Target, a MarR family transcriptional regulator from Alteromonadales: MNIKNIHTILNIIIDFKLTTTEISIFQDALLLSQSRNDFSLNRHHLRFKSGEVTQQAISKSISNLEKKGLLIQIGKHGNQIQHKLCEGVFNVQ

Starting nanobody (VHH): DVQLVESGGGLVQPGGSLRLSCAASESIIKDHNLAWYRQGPGEQRELVAVITIGGFVDYADSVKGRFTISRDNAKNMVYLLMSNLRPEDTAVYYCNRQWQDPWGQGTQVTVSS

Structure prediction before any mutation:
């Protein structure tokens, strides 16, 4: 997946009304998507500092990104849920 | 509770076309992201296509350019139009709210010469 320009990313953040935690997870997902078609989102892959955000808040934020259509569950690899970013969202004119 | 019923599968020759249908309640179609998944013989279930509440779509790389997902809110239906079918598309196809239990029975698609 190619890096999207900053205007597209900012419009997504604004239009989908992402919370601060959702923005952080979205940013991490963007970085992961540069090197992989699919990825898992667990605390080891997220750049939150120790104690910054609870696991419950992370889980809620991932669920909200799924409901908003930015994260798509594609399956499992072992016990890890695999996601991708919805490419159609980035192709809006 | 949400119910999704798949139909439209069958036996088709390579290069053929088939349209799958997913019947859902009104609240499901306009209020949820909907996806098609498939599971081939001895394989894990995998994403095929998704359509979001906002109308954005995405596809697995293996089906891009051949499959089209669409939604008809008035009829409470989601469709998967499959064109230029290949033997590797043989699978049970499921309609789902992004990998959520329970799953429907699915509809079998078999592509064989």
């Amino acid at each position: 997946m190619n890096i999207k320009n900053i205007h597209t990313i900012l419009n997504i953040i604004i239009d989908f009304k992402l919370t601060t935690t959702e923005i952080s997870i979205f940013q991490d997902a963007l970085l992961l998507s540069q090197s992989r078609n699919d990825f898992s989102l667990n605390r080891h892959h997220l750049r939150f500092k120790s104690g910054e955000v609870t696991q419950q808040a992370i889980s809620k934020s991932i669920s909200n990104l799924e409901k908003k259509g930015l994260l798509i569950q594609i399956g499992k690899h072992g016990n890890q849920i695999q996601h991708k970013l919805c490419e159609g969202v980035f192709n809006v004119q | 509770d949400v119910q999704l019923v798949e139909s439209g599968g069958g036996l088709v020759q390579p290069g053929g076309s088939l349209r799958l249908s997913c019947a859902a309640s009104e609240s499901i179609i306009k209020d949820h992201n909907l996806a098609w998944y498939r599971q081939g013989p001895g394989e894990q279930r995998e994403l095929v296509a998704v359509i979001t509440i906002g109308g954005f779509v995405d596809y697995a790389d293996s089906v891009k350019g051949r499959f089209t997902i669409s939604r008809d809110n008035a009829k409470n239906m989601v469709y998967l139009l499959m064109s230029n079918l290949r033997p590797e598309d043989t699978a049970v196809y499921y309609c789902n709210r992004q990998w959520q239990d329970p799953w429907g029975q699915g509809t079998q698609v078999t592509v064989s010469s």

The site combined target strands (I72 to K76, I81, K84, L85), helices (D15, F16, E66 to K68, E87 to V89) and nearby loop residues such as G69 and C86. Numbering runs sequentially along each chain, with no antibody scheme. All structures and binding outcomes here are computer predictions, not measurements.

At the start, the binder's framework residues Y37 and L47, with V50 and W99, lay along the target's I72 to G75 strand. In CDR2, T52 touched target G69, F56 sat against target F16, G88, V89 and V92, and V57 made a backbone hydrogen bond with target G88. Binder D58 and K64 formed salt bridges to target K84 and E87 respectively, while binder N33 hydrogen-bonded to the backbone of target E66 and K67.

Round 1 tried Y59→I, and the prediction was affinity-neutral. The binder's tyrosine had only grazed target K84, and isoleucine made no lasting contact, although neighbouring D58 settled against target I72 and K84. The ring apparently contributed little, and the starting design remained the parent sequence.

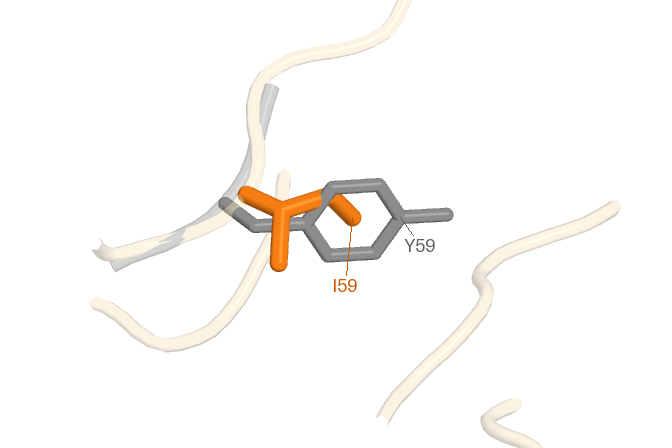
Y59→I, with no target residue near enough to draw; close-ups show old side chains in gray, new ones in orange and target residues in blue. Only one of the repeated predictions is pictured each time, with dashes for its possible hydrogen bonds; a bond that most other predictions lack is treated as absent in the text.

In round 2, the V57→N + D58→I + Y59→W + W99→Q variant showed far poorer predicted binding and was dropped. It had no reliable docked position, so only the old contacts offer clues. Isoleucine could not replace the D58 salt bridge to target K84, and glutamine offered much less surface than W99 had laid over target Q73 to G75.

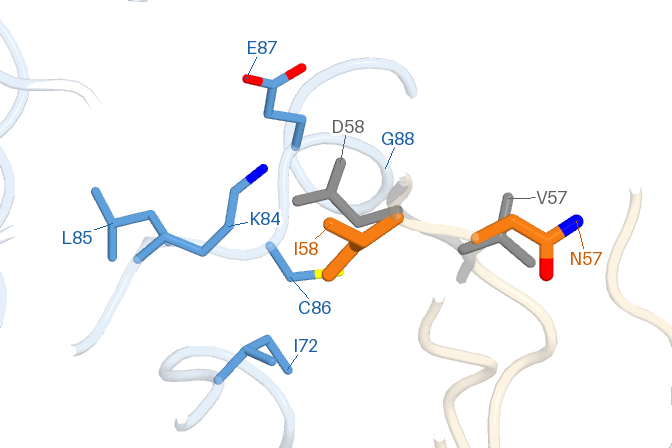
D58→I and V57→N, overlaid on the earlier pose near target I72 and K84 to G88.

Round 3 brought V50→T + F56→G + V57→I + Y59→R. Compared with the parent sequence, this binder showed a large computed loss of affinity and could not be placed with confidence. Glycine removed the entire ring that had covered target F16 and V89, and threonine put a hydroxyl beside the greasy target I72. Either could have hurt, and the set was discarded.

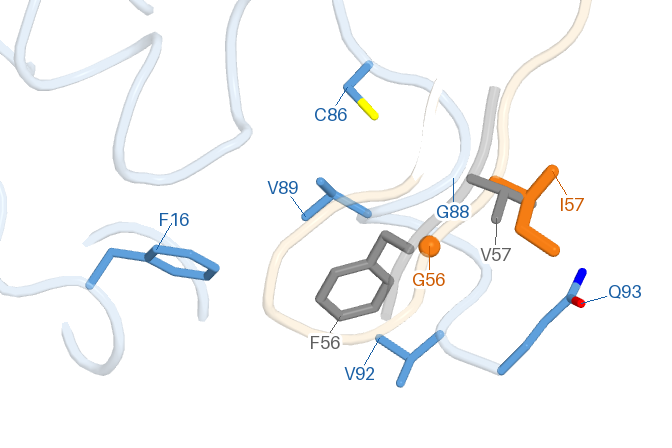
F56→G and V57→I, with target F16, C86, G88, V89 and V92.

Following G54→K in round 4, the binder was predicted to bind more strongly. Glycine had made no persistent contact, whereas lysine rested against target F16. Its methylene chain probably covered some exposed aromatic surface. Target D15 nearby might also suit a positive charge, though no salt bridge appeared. This variant became the parent sequence.

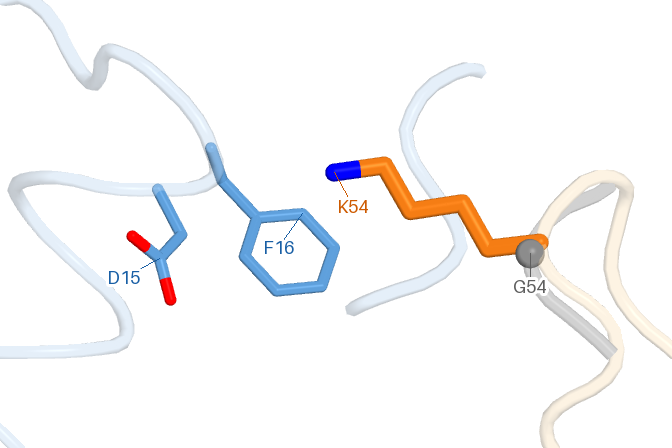
G54→K beside target D15 and F16.

Introduced in round 5, F56→H + Q98→H + W99→H produced a large loss in modelled binding and was not kept. H56 hydrogen-bonded to the backbone of target G88 but no longer reached target F16 or V92. H99 retained target Q73 and G75 while losing I74 and K76, and position 98 stayed peripheral. Smaller, more polar rings thus covered less of two patches, without revealing which mattered more.

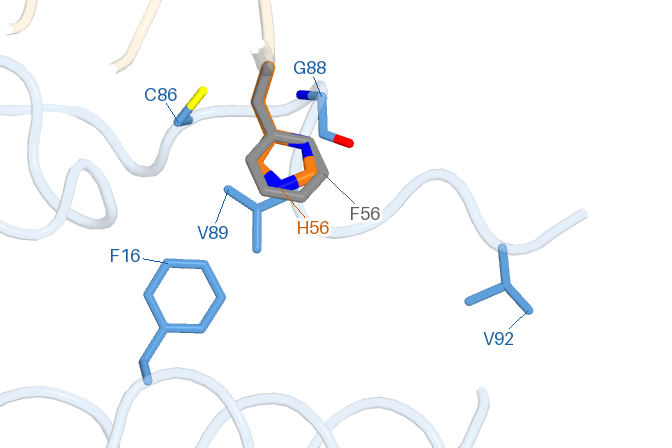
F56→H among target F16, C86, G88, V89 and V92.

With F56→E + D58→K + W99→Q in place for round 6, expected binding was much weaker than for the parent sequence, which stayed. No convincing complex emerged. Two aromatic contacts had been exchanged for polar side chains, and the binder's acid facing target K84 had become a like charge, so there were several plausible causes.

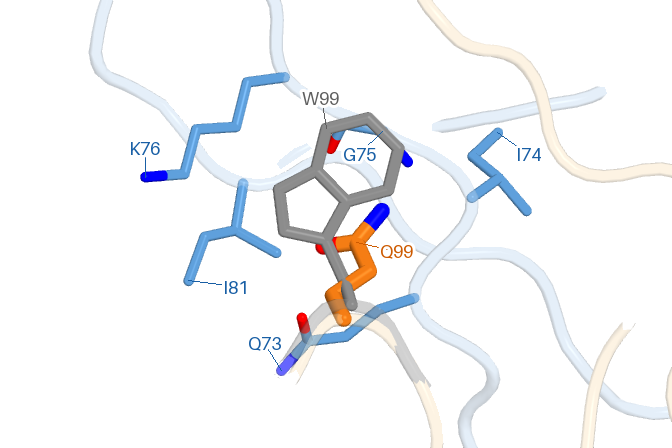
W99→Q, superimposed on the earlier pose beside target Q73 to K76 and I81.

Round 7, N33→M + T52→E + K54→S + Y59→S, was predicted to be strongly affinity-reducing and was set aside. The binder's position was uncertain. Methionine lacked the amide with which N33 had bonded to the target backbone, glutamate brought bulk and charge to the contact with target G69, and serine was probably too short to reach target F16.

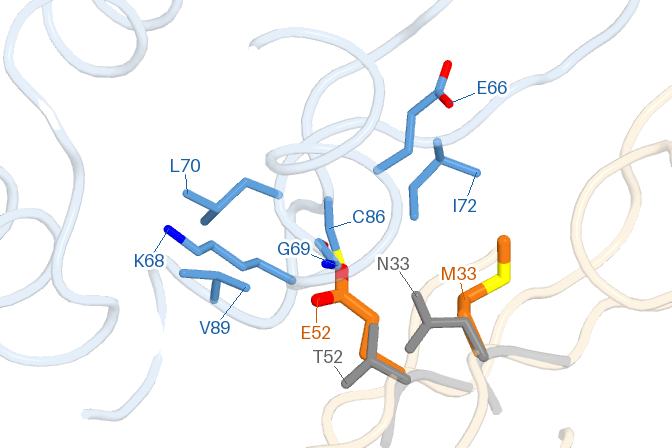
N33→M and T52→E, placed on the earlier pose near target E66, K68, G69 and I72.

In round 8, the F56→Y + V57→T + Q98→R variant showed better predicted binding and took over as the parent sequence. Y56 kept the phenylalanine's contacts, and T57 kept the backbone bond to target G88. The visible change was in CDR3: R98 leaned on target Q73, which glutamine had only brushed, W99 gained a backbone hydrogen bond to it, and Q100 also closed against it. A snugger fit around that residue is a reasonable explanation, though no mutation was tested alone.

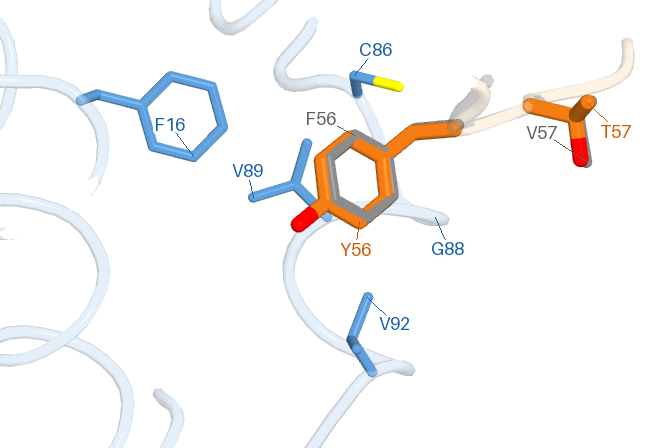
F56→Y and V57→T, with target F16, C86, G88, V89 and V92.

Round 9 introduced K30→R + I53→R + R98→K + Q100→E, and this binder showed a computed gain in affinity over the parent sequence. R30 made no stable contact, R53 only skimmed target K67 and K68, and K98 still lay against target Q73. E100 hydrogen-bonded to that glutamine through both backbone and side chain, and reached target I81. Those additions may have outweighed its proximity to the acidic target E66 and the loss of binder L47's backbone bond to target I74. All four mutations were carried forward.

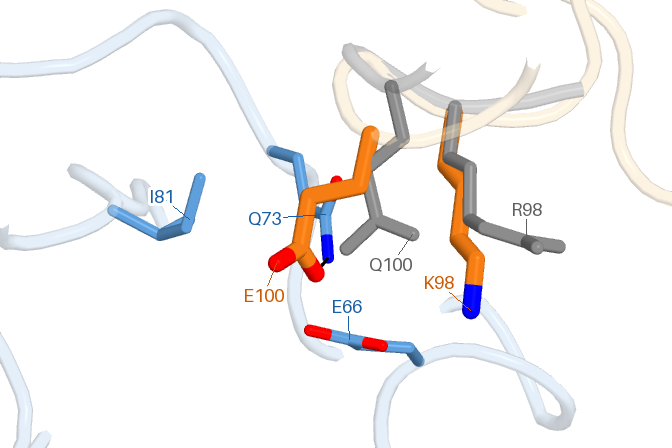
Q100→E and R98→K next to target E66, Q73 and I81.

Following V50→W + T52→D + T57→Q + K98→L in round 10, the binder was expected to bind far more weakly, and no dependable pose was found. Compact V50 and T52 had fitted against target I72 and G69, so an indole may have crowded the first spot and a carboxylate may have been hard to bury at the second. The parent sequence was unchanged.

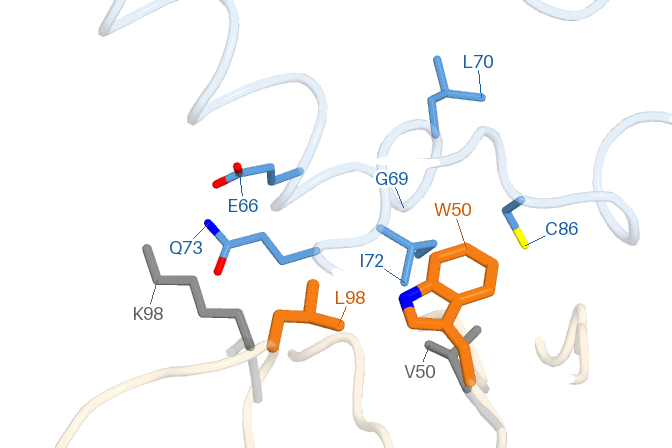
V50→W and K98→L, overlaid on the earlier pose by target E66, G69, I72 and Q73.

Introduced in round 11, N33→D + Y56→N + Y59→K produced a steep drop in predicted binding, left the docking unresolved and was rejected. Aspartate resembles asparagine in shape but cannot donate hydrogen bonds to backbone carbonyls, the likely role of N33 at target E66 and K67. The binder also gave up its ring against target F16 and V89.

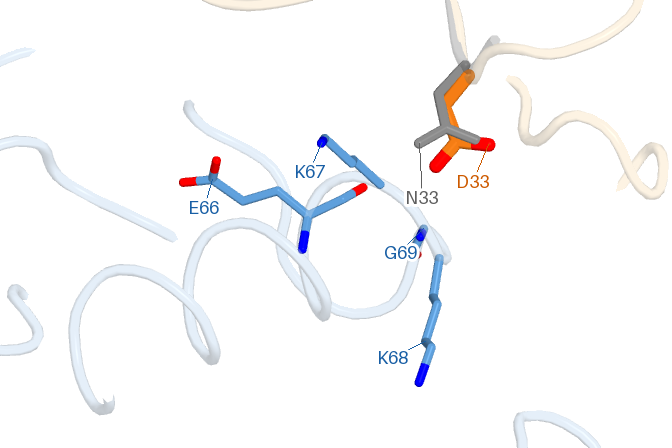
N33→D, shown on the earlier pose beside target E66 to G69.

With N33→L + R53→I + T57→K + D58→L in round 12, modelled binding was far weaker than for the parent sequence, which was retained. There was no trustworthy complex to inspect. The leucines could supply neither N33's hydrogen bonds to the target backbone nor D58's salt bridge to target K84, which suggests that hydrophobic bulk was a poor substitute for paired polar groups.

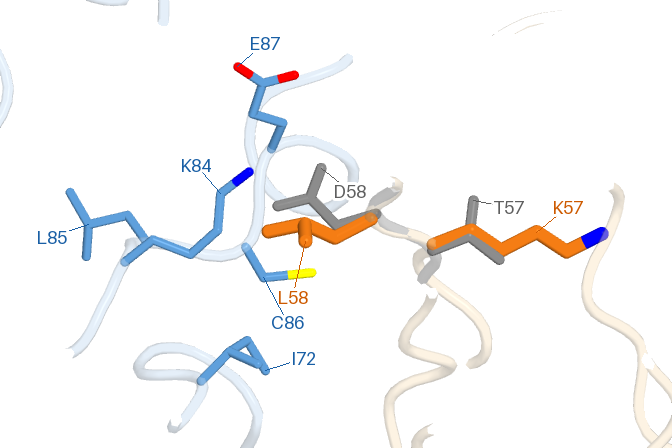
D58→L and T57→K, superimposed on the earlier pose near target I72 and K84 to E87.

Round 13, V50→M + T52→A + R53→K + Y56→W, was computed to be affinity-reducing and was not adopted. M50 extended to target C86, and W56 added target V92 and a hydrogen bond to the backbone of target G69. Elsewhere, binder L47 regained its backbone bond and binder D61 bonded to target N37. However, A52 nearly lost target G69, T57 lost its bond to target G88, and D58 and K98 stopped packing against target E87 and Q73 respectively. The larger side chains may have made their contacts by unseating their neighbours.

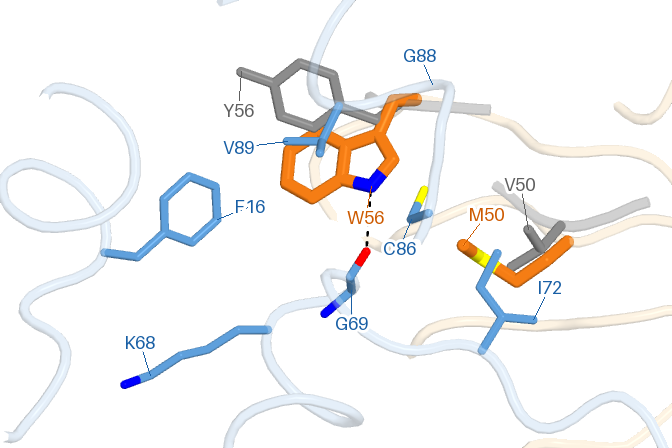
Y56→W and V50→M, with target F16, G69, I72, C86, G88 and V89.

In round 14, the Y56→H variant showed essentially unchanged predicted binding, so tyrosine stayed. Histidine still covered target G88 and V89 but lost F16, a contact that seemed dispensable for this ring, perhaps because binder K54 also supplied it. That points toward the CDR3 mutations as the cause of the round 5 loss, although the parent sequence differed then.

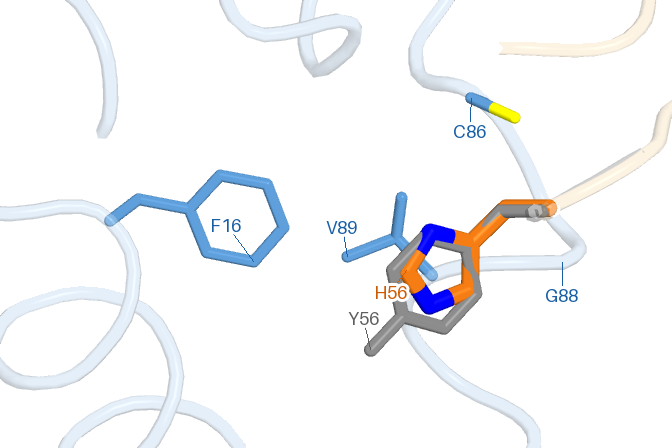
Y56→H near target F16, C86, G88 and V89.

Round 15 tested K98→N, and this binder showed a predicted loss of affinity against the parent sequence. Asparagine hydrogen-bonded to target E66 but no longer lay against target Q73. Binder W99 also lost its backbone bond to that glutamine and its contact with target K76. The long lysine had probably helped seat CDR3 on the strand, and it was kept.

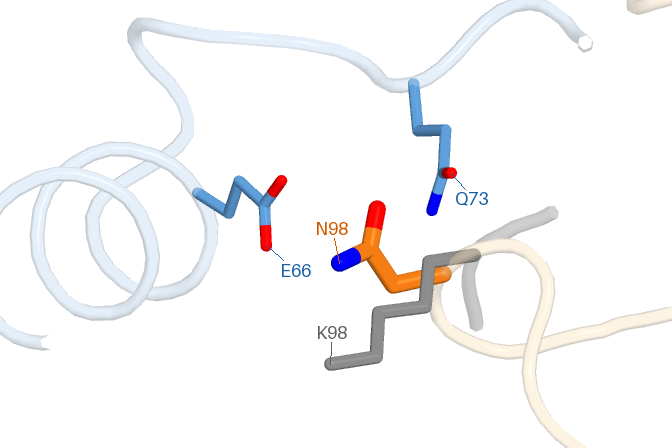
K98→N with target E66 and Q73.

Following D58→E in round 16, the binder was predicted to bind much more weakly, so aspartate remained. Glutamate preserved the salt bridge to target K84 and the bond to the backbone of target E87. Its packing, though, moved from target C86 and E87 to I72 and K84, and binder T57 lost its backbone bond to target G88. A new bond from binder R53 to the backbone of target K67 did not make up for it. One extra methylene apparently pushed this stretch of CDR2 out of register.

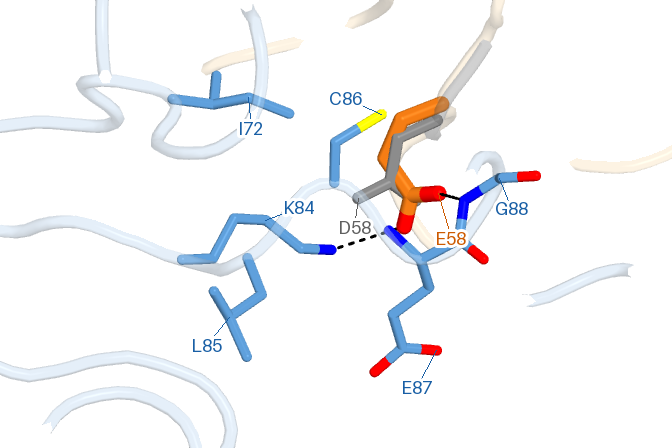
D58→E among target I72 and K84 to G88.

Introduced in round 17, N33→D + V50→I + Y59→D + E100→D produced a large loss in computed binding and was discarded. The binder shifted on the target. D33 made none of asparagine's backbone bonds, D59 and D100 had no lasting contacts, and framework Y37 and L47 lost their hold on target I72 to I74, although I50 still touched I72. Aspartate may have been too short at 100 and an unsuitable hydrogen-bond partner at 33.

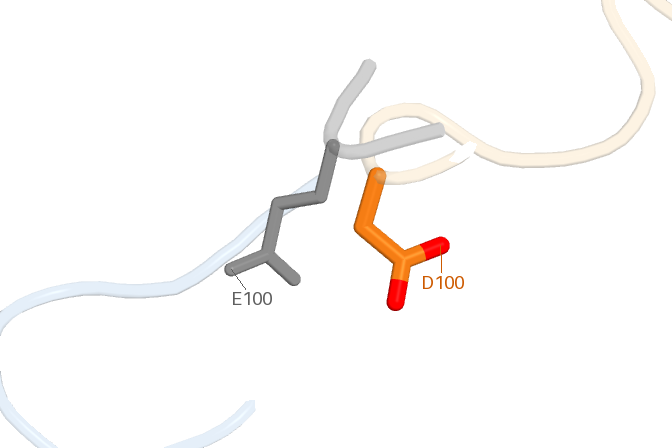
E100→D, with the old binder laid onto the new pose and no target residue close enough to draw.

With N33→H + K54→R + D58→S + E100→K in round 18, expected binding was much weaker than for the parent sequence, which stood. H33 kept the backbone bonds and added one to target G69, and R54 formed a salt bridge with target D15. But S58 offered target K84 only a hydrogen bond in place of a salt bridge. K100 hardly reached target Q73, binder Y37 and K98 lost their contacts with it, and binder L47 left target I72. Those losses plausibly outweighed the additions.

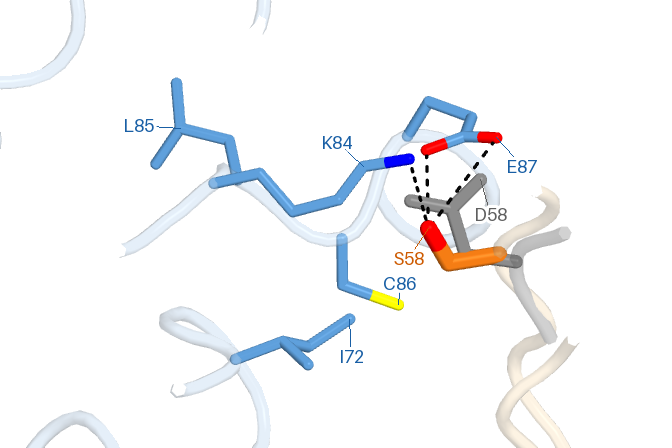
D58→S beside target I72 and K84 to E87.

The best design overall was the one from round 9, carrying K30→R + I53→R + G54→K + F56→Y + V57→T + Q98→K + Q100→E. It had a confidently modelled interface and far better predicted binding than the start.

Final sequence: DVQLVESGGGLVQPGGSLRLSCAASESIIRDHNLAWYRQGPGEQRELVAVITRKGYTDYADSVKGRFTISRDNAKNMVYLLMSNLRPEDTAVYYCNRKWEDPWGQGTQVTVSS

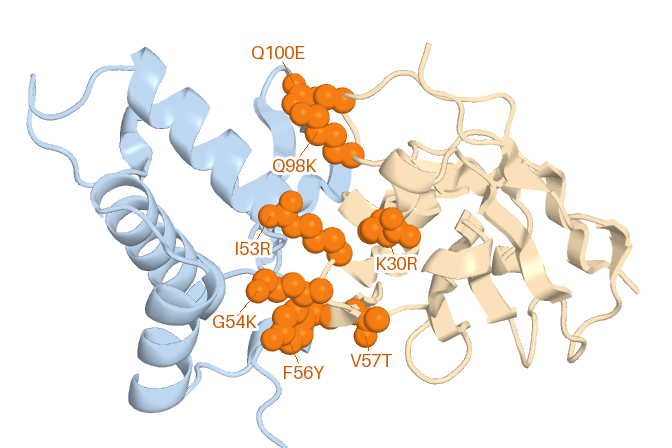
The whole final complex, with the target in pale blue, the binder in pale orange and side chains that differ from the start as orange spheres.

For this target, the predictions favor a binder that holds both the I72 to K76 strand and the K84 to V89 stretch. On the strand, that means keeping binder Y37 and L47, a long basic residue at 98, tryptophan at 99 and glutamate at 100, with CDR3 gathered around target Q73. On the other stretch, they favor aspartate specifically at 58 facing target K84, binder K64 opposite target E87, an intact backbone bond from 57 to target G88, and a moderately sized ring at 56. Lysine at 54 helped by itself, apparently by covering target F16. A hydrogen-bond donor at 33 and compact residues at 50 and 52 also look preferable, though that evidence came only from combined mutations.

The changes to avoid are lengthening 58, even with its charge preserved, and shortening 98 to asparagine. Less certainly, the predictions also argue against removing the ring at 56, shrinking 99, or adding bulk that wins new contacts at the expense of those with target Q73 and G88.